Design review of a minibinder against a Caballeronia DUF6471 protein

An arginine on a loop, ringed by several binder side chains, was the most distinctive residue of this site. The target was a DUF6471 domain-containing protein from Caballeronia, possibly one domain of it, and the binder had 82 residues. All structures and binding changes were computational predictions, and none was checked by measurement.

Target sequence: MTDAERAWADLASRVARVALTRKDISYAALVEALATIGIAESERAIVSRVSRGTLRLSMLLQILSVGGNRLPRLWLQAFTAVDDWPSAAQAVIRAELSQRSDAVGPPIVTTKELAHRLQSFGAPVTLPTLSAHVASGTMPLALFLQCITALNSRSLDDFIDFEDLLAVAQSKK

Starting binder: MKKKKNPIILMSDDKDNPEVIVKANKELLKELKEYIPERADVDFEVKSTDNSQFLIVRVKSHKEQDKVFSLLQEKLVEIKKQ

Computed backbone of the complex, before any changes:
Amino acid sequence: MTDAERAWADLASRVARVALTRKDISYAALVEALATIGIAESERAIVSRVSRGTLRLSMLLQILSVGGNRLPRLWLQAFTAVDDWPSAAQAVIRAELSQRSDAVGPPIVTTKELAHRLQSFGAPVTLPTLSAHVASGTMPLALFLQCITALNSRSLDDFIDFEDLLAVAQSKK
Amino acid sequence: MKKKKNPIILMSDDKDNPEVIVKANKELLKELKEYIPERADVDFEVKSTDNSQFLIVRVKSHKEQDKVFSLLQEKLVEIKKQ
């Protein structure tokens, strides 16, 4: 893991931990809450993913939902229009690309343009890899944070200062 | 395969129009609806799309939004344990 990759993973860890601590949710309580929505995850796996910042965007969405966190307006219809968590993650990514909650019509920023912007961050992600994550809804949260930084999106302002995202994106190391 | 869809309770981040949204099957929504306070400042409706049914609860503040969410989440847990 490069220093840049570690920095983005640390920010992903921070976002997830803020989502939990703002609602005083223990990991044990999170395991029980996830079970109510059909997600069987061990406490150990959840702690590892959150602490290392290796969780997927879909897991953050699960945490926000069961934890009683408010969803950004941009994401809300995307969340309700689909039946599974990878599809919800896909819809959220598309909403961010289009800056519209209904995700109807062409995006304002294509995945090709997004991949180009991510290259300026020193991120190793390629267009095929980015496209695969968008298509499958399997995007790591750390990569999603890079995407919303490149899109100048303020959707996560309740969980992380945008200036912290920007500082990592502009780091030469 | 109606039994495989687990319910989801969401809260909007809209200070002017705070909402709690429940996506679930018809039977569960009917049961959860009974726990919504009967008050003039609480409004609710059931909406349907092609594949989903929703209970939307509209309140006047984030404080009331949190209360409704907690109430519905607690009742969901109780119902699932029966």
């Amino acid at each position: 893991m490069t220093d840049a990759e570690r920095a983005w993973a640390d920010l992903a860890s921070r976002v997830a931990r803020v989502a939990l601590t703002r609602k005083d949710i223990s990991y044990a309580a999170l395991v029980e809450a996830l079970a109510t929505i059909g997600i069987a995850e061990s406490e150990r796996a959840i702690v590892s993913r959150v602490s290392r910042g290796t969780l997927r965007l879909s897991m953050l969405l699960q945490i926000l939902s069961v934890g009683g966190n408010r969803l950004p307006r941009l994401w809300l219809q995307a969340f309700t229009a689909v039946d599974d968590w990878p599809s919800a993650a896909q819809a959220v990514i598309r909403a961010e690309l289009s800056q519209r909650s209904d995700a109807v019509g062409p995006p304002i920023v294509t995945t090709k343009e997004l991949a180009h912007r991510l290259q300026s961050f020193g991120a190793p992600v390629t267009l095929p890899t980015l496209s695969a994550h968008v298509a499958s809804g399997t995007m790591p949260l750390a990569l999603f944070l890079q995407c919303i930084t490149a899109l100048n999106s303020r959707s996560l302002d309740d969980f992380i200062d945008f200036e912290d995202l920007l500082a990592v994106a502009q780091s030469k190391k | 395969m109606k039994k495989k869809k687990n319910p989801i309770i969401l809260m909007s981040d809209d200070k002017d129009n705070p909402e709690v949204i429940v996506k679930a099957n018809k039977e569960l929504l009917k049961e959860l609806k009974e726990y919504i306070p009967e008050r003039a400042d609480v409004d609710f409706e059931v909406k349907s799309t092609d594949n989903s049914q929703f209970l939307i609860v509209r309140v006047k503040s984030h404080k009331e939004q949190d209360k409704v969410f907690s109430l519905l989440q607690e009742k969901l847990v109780e119902i699932k344990k029966q």

At the start, the binder's second helix met that arginine, Arg70, through His62, Gln65 and Asp66. Its first strand ran along target Ser65 to Leu71, and its N-terminal loop reached target Asp83. Each mutant was made from, and compared with, the best design so far, called the incumbent.

Mutant 1. Changing binder lysine 5 to phenylalanine was predicted to be beneficial. The lysine had formed a salt bridge with target Asp83. The ring instead lay against target Phe79, Val82, Asp83, Asp84, Trp85 and Ala88, with a backbone hydrogen bond to Asp83. Covering this partly hydrophobic patch probably outweighed an exposed ion pair. This became the incumbent.

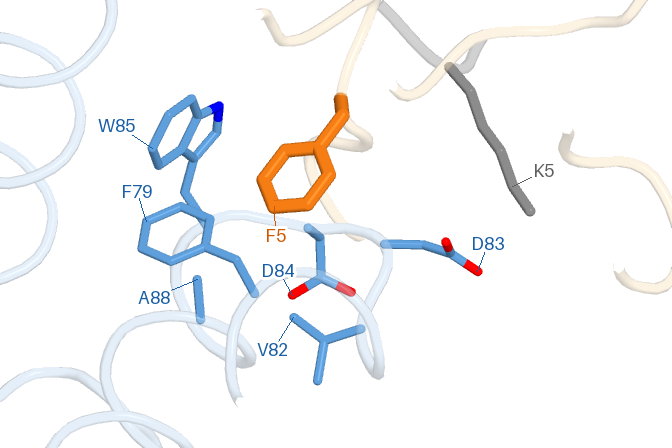
Lysine 5 to phenylalanine near target Phe79, Asp83 and Trp85, with the old binder laid onto the new pose, the old side chain gray, the new one orange and target residues blue. Only one of the repeated predictions is pictured each time, with dashes for its possible hydrogen bonds; some don't hold up in repeat predictions, and the text doesn't count them.

Mutant 2. With binder leucine 10 changed to histidine, predicted affinity fell. Leucine had touched target Leu76 and Phe79, whereas histidine touched Leu71 and Phe79, and binder Phe5 lost part of its packing. A polar ring probably suited these nonpolar neighbours poorly.

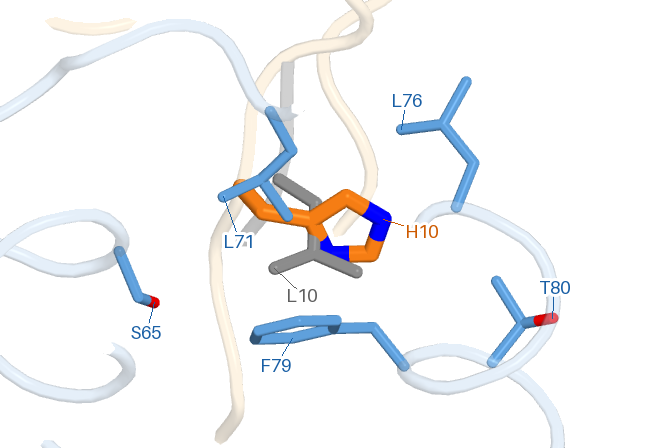
Leucine 10 to histidine, with target Leu71, Leu76 and Phe79.

Mutant 3. Binder asparagine 6 to glycine and aspartate 13 to alanine were together predicted to be neutral. Position 6 only grazed the target either way. Alanine kept the packing on target Arg70 and the backbone bond to Leu71, and removed a charge near the similarly charged Asp158, but binder Ile9 lost its bond to target Ser65. Neither change was kept.

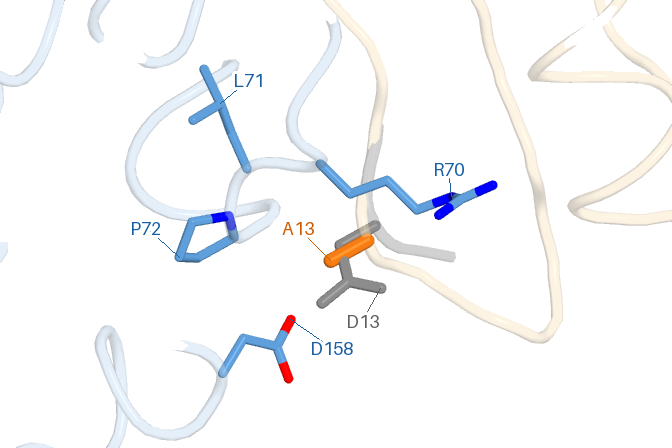
Aspartate 13 to alanine, with target Arg70, Leu71 and Asp158.

Mutant 4. Binder serine 52 to lysine ranked about level with the incumbent, which stayed. Serine had scarcely reached target Asp83. Lysine rested against it but formed no salt bridge, which may be why the complementary charge brought no gain.

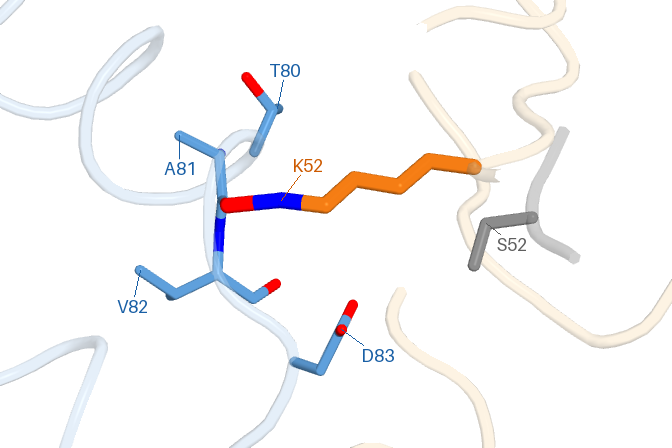
Serine 52 to lysine, with target Thr80 to Asp83.

Mutant 5. Binder glutamine 65 to proline was predicted to be strongly deleterious. Glutamine had both hydrogen-bonded to target Arg70 and packed against it, while proline made only glancing contact. Proline also lacks a backbone NH and may have strained the second helix.

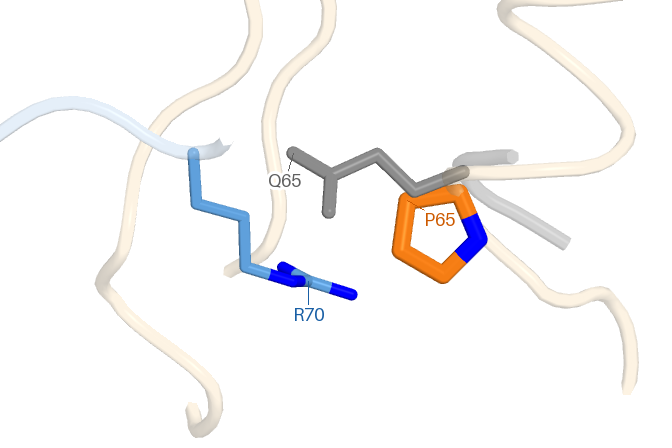
Glutamine 65 to proline, with target Arg70.

Mutant 6. Binder serine 12 to isoleucine, together with glutamate 19 to methionine, ranked higher. Isoleucine packed on target Arg70, which serine had only brushed, and position 19 had no persistent contact before or after. The pose shifted, bringing binder Pro7 onto target Phe79 and Trp85. Credit could not be divided between the changes, and both were carried forward.

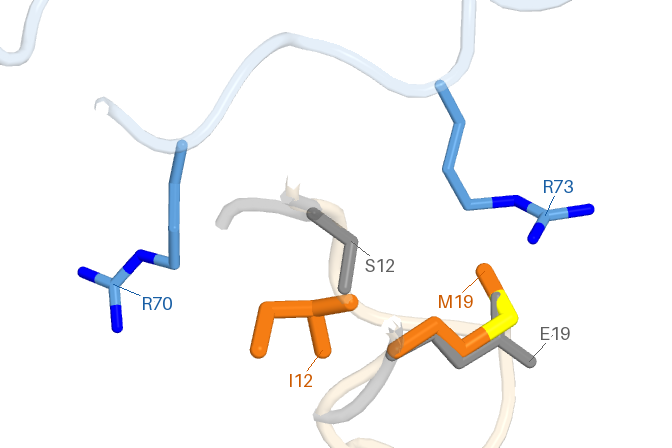
Serine 12 to isoleucine and glutamate 19 to methionine, with target Arg70 and Arg73 and the old binder laid onto the new pose.

Mutant 7. Predicted affinity rose when binder isoleucine 8 went to valine and glutamine 73 to arginine. Position 8 traded a backbone bond to target Ser65 for packing on Trp85. The longer arginine hydrogen-bonded to target Thr36, where glutamine had bonded to the backbone of Val66. Either exchange could have helped, and the pair entered the incumbent.

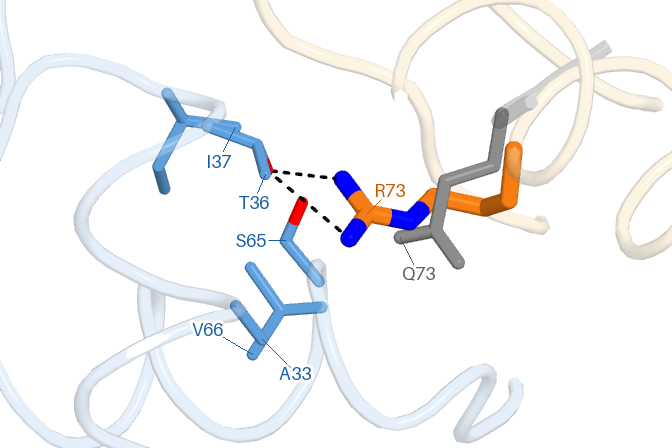
Glutamine 73 to arginine, with target Thr36, Ile37 and Val66.

Mutant 8. The change of binder phenylalanine 69 to leucine ranked far lower. The ring had rested on target Gly68, which leucine hardly reached. The pose moved, and binder Phe5 lost contact with target Phe79, Val82 and Asp83. Glycine leaves backbone exposed, and a flat ring probably covered it better than a branched chain.

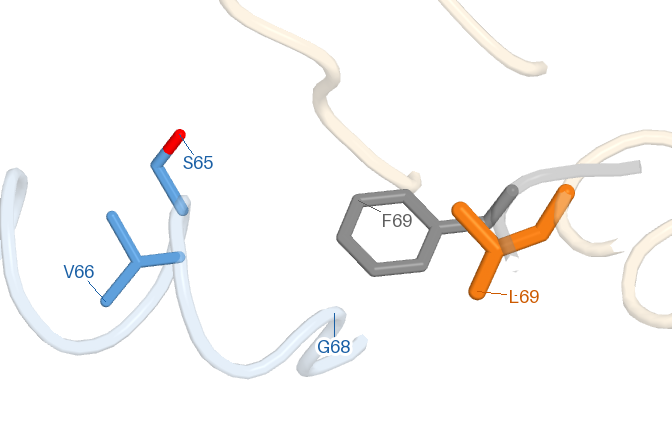
Phenylalanine 69 to leucine, with target Ser65, Val66 and Gly68.

Mutant 9. A mutant combining binder methionine 11 to threonine and phenylalanine 69 to tyrosine was predicted to bind more weakly. Threonine hydrogen-bonded to the backbone of target Leu71 but lost methionine's backbone pairing there and its packing on Gly68 and Arg70. Tyrosine stayed on Gly68 and added bonds to the backbones of target Ser65, Val66 and Gly68. The shorter residue 11 was a plausible cause, though neither change was isolated.

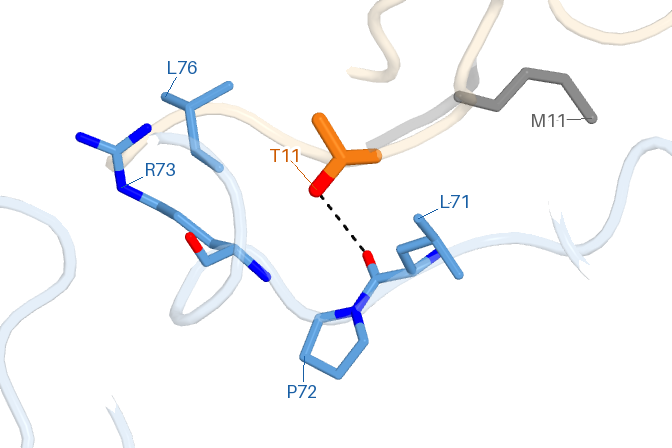
Methionine 11 to threonine, with target Leu71, Pro72, Arg73 and Leu76 and the old binder laid onto the new pose.

Mutant 10. Binder methionine 11 to lysine was predicted to bind more tightly. Lysine preserved the packing on target Gly68 and Arg70 and the backbone pairing with Leu71, and added a hydrogen bond to the Gly68 backbone. A long chain with a donor tip apparently outweighed the nearby positive charges of target Lys23 and Arg70. Binder Met19 also gained contact with target Leu76, and binder Ser52 bonded to target Asp83. This became the incumbent.

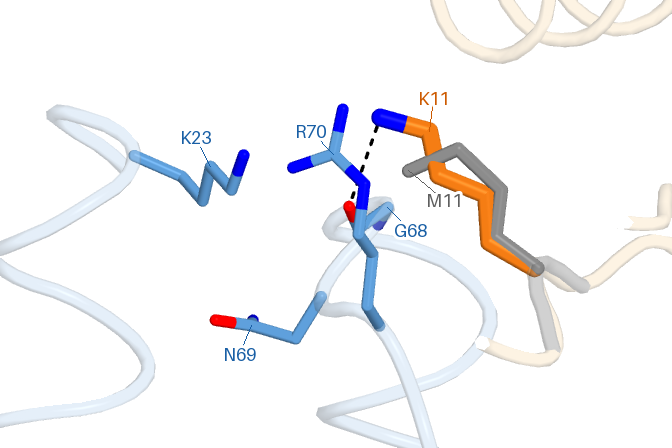
Methionine 11 to lysine, with target Lys23, Gly68, Asn69 and Arg70.

Mutant 11. Predicted affinity fell sharply on changing binder histidine 62 to tyrosine. Tyrosine still lay against target Arg70 but lost the hydrogen bond that residue 62 had made through its backbone. The pose shifted, and binder Lys3 and Phe5 lost backbone bonds to the target. The larger ring may not have fitted the original arrangement.

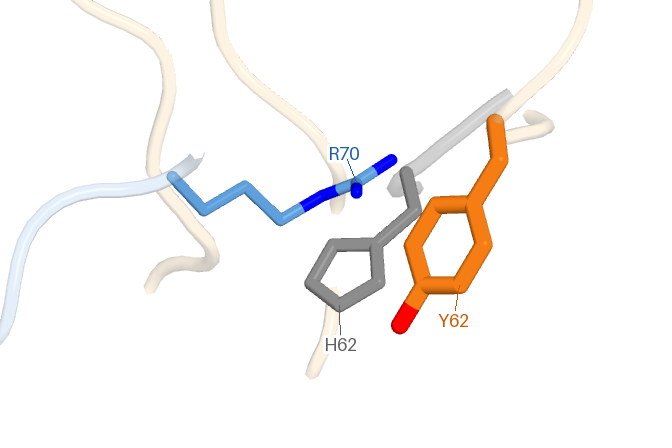
Histidine 62 to tyrosine, with target Arg70.

Mutant 12. Binder methionine 19 to isoleucine ranked much lower. Methionine by now lay across target Arg73 and Leu76, whereas isoleucine held no lasting contact, and the binder's N-terminal loop lost backbone bonds. Hydrophobicity alone seemed insufficient without methionine's reach and flexibility.

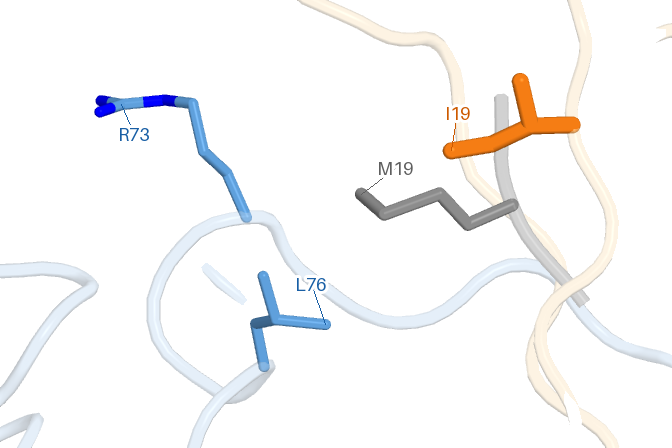
Methionine 19 to isoleucine, with target Arg73 and Leu76.

Mutant 13. With binder glutamine 65 changed to lysine, the design was predicted to bind far more weakly. The hydrogen bond and packing with target Arg70 both disappeared, as did binder Met19's contacts. Lysine cannot accept a hydrogen bond from arginine and would tend to repel it. As with proline, losing the amide was the likely problem.

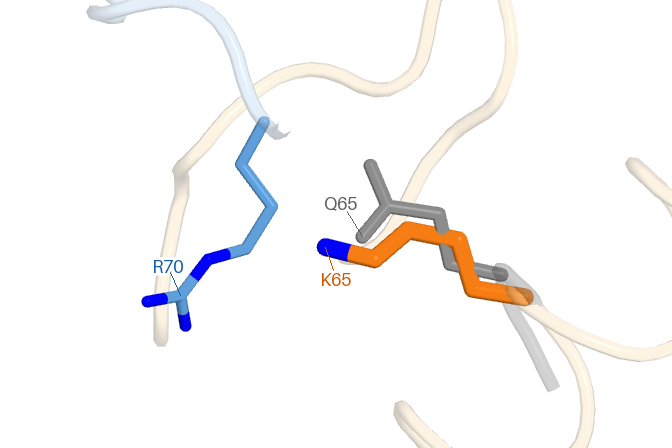
Glutamine 65 to lysine, with target Arg70.

Mutant 14. Binder isoleucine 9 to glutamine was predicted to be highly deleterious. The backbone bond to target Ser65 survived, so the residue's own contacts did not explain the result. Binder Asn6 and Pro7 lost their hold on target Gly38 and Ile37, perhaps because the branched, nonpolar isoleucine had helped position the strand.

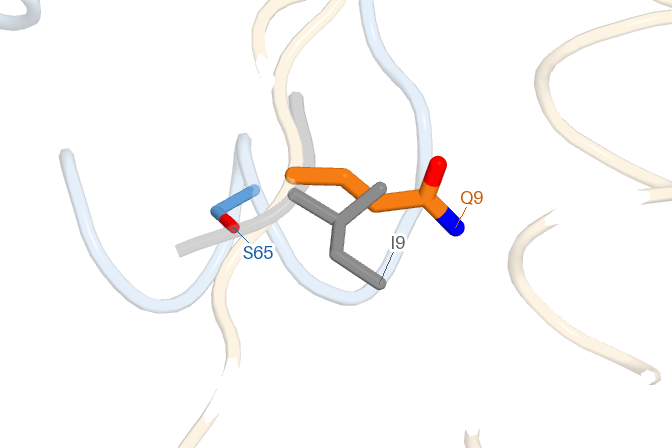
Isoleucine 9 to glutamine, with target Ser65.

Mutant 15. Changing binder phenylalanine 54 to histidine ranked lower. Both rings packed on target Thr80, although binder Lys23 lost a bond to the backbone of target Phe79. The contacts explained little, but a smaller, more polar ring may have covered the threonine less well.

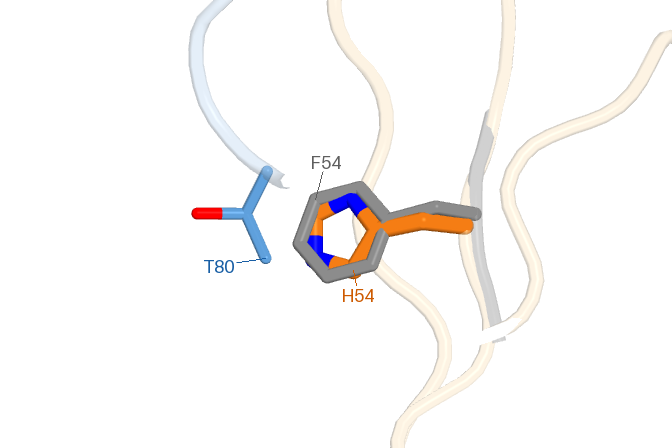
Phenylalanine 54 to histidine, with target Thr80.

Mutant 16. Binder lysine 2 to asparagine and lysine 3 to glycine left predicted affinity essentially unchanged. Position 2 was marginal in both forms. Glycine gave up a salt bridge to target Glu41 and packing on Ile39 and Trp85, but kept the backbone bond to Trp85, which suggested that these terminal side chains mattered little. The incumbent stayed.

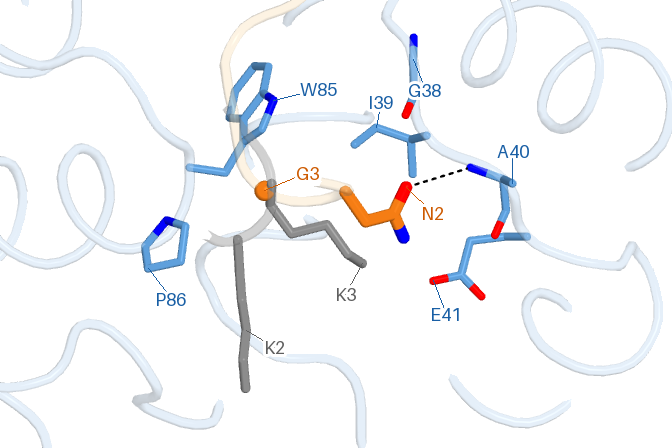
Lysine 2 to asparagine and lysine 3 to glycine, with target Ile39, Glu41 and Trp85.

Mutant 17. Binder serine 52 to aspartate brought a steep fall in predicted affinity. A hydrogen bond to target Asp83 gave way to two neighbouring negative charges. Since lysine had been tolerated here in an earlier incumbent, repulsion was a likelier cause than a strict need for serine.

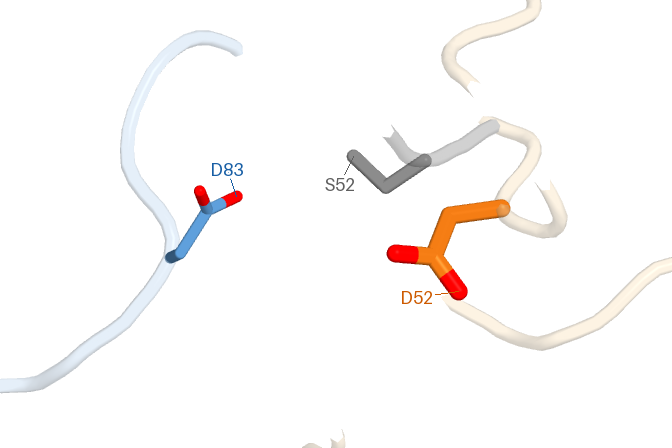
Serine 52 to aspartate, with target Asp83.

Mutant 18. Binder phenylalanine 69 to valine ranked far below the incumbent. The ring had covered target Gly67 and Gly68, while valine made no stable contact. As with leucine, the aliphatic replacement left the glycines, and the double mutant containing tyrosine had fared less badly, which was consistent with a need for a ring.

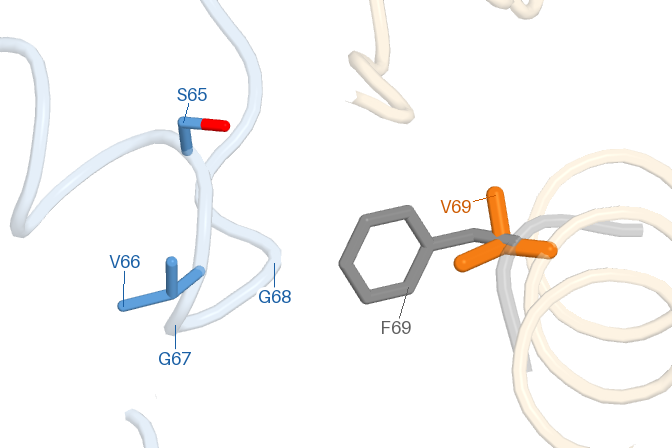
Phenylalanine 69 to valine, with target Ser65 to Gly68.

The best design was mutant 10, which ranked far above the start and had a confidently predicted interface. It carried Phe5, Val8, Lys11, Ile12, Met19 and Arg73 as its changes.

Final binder: MKKKFNPVILKIDDKDNPMVIVKANKELLKELKEYIPERADVDFEVKSTDNSQFLIVRVKSHKEQDKVFSLLREKLVEIKKQ

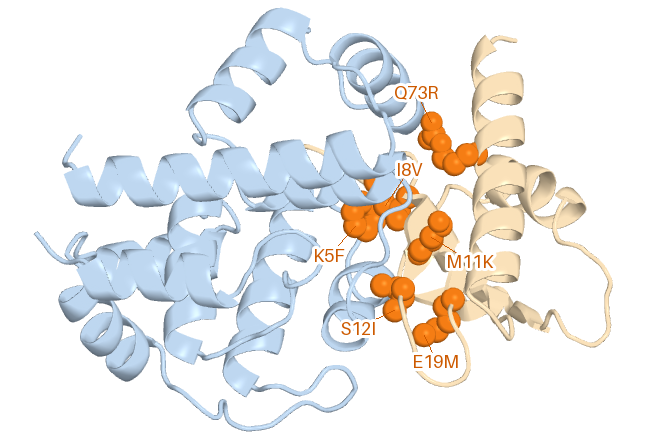
The final complex, with the target pale blue, the binder pale orange and side chains that differ from the start as orange spheres.

For this target, the predictions favored aromatic rings at binder position 5, against target Phe79 and Trp85, and at 69, over the target's glycine pair. Around target Arg70 they favored binder His62, a hydrogen-bond acceptor such as glutamine at 65, and a long donor such as lysine at 11, with backbone pairing to target Leu71 preserved. Nonpolar residues were preferred at binder positions 9, 10 and 54, and methionine at 19 to reach target Arg73 and Leu76. Binder Val8, Ile12 and Arg73 were supported only as members of pairs, while positions 2, 3, 6 and 13 appeared tolerant. The predictions argued against an acid at binder position 52, proline or lysine at 65, tyrosine at 62, isoleucine at 19, and aliphatic residues at 69.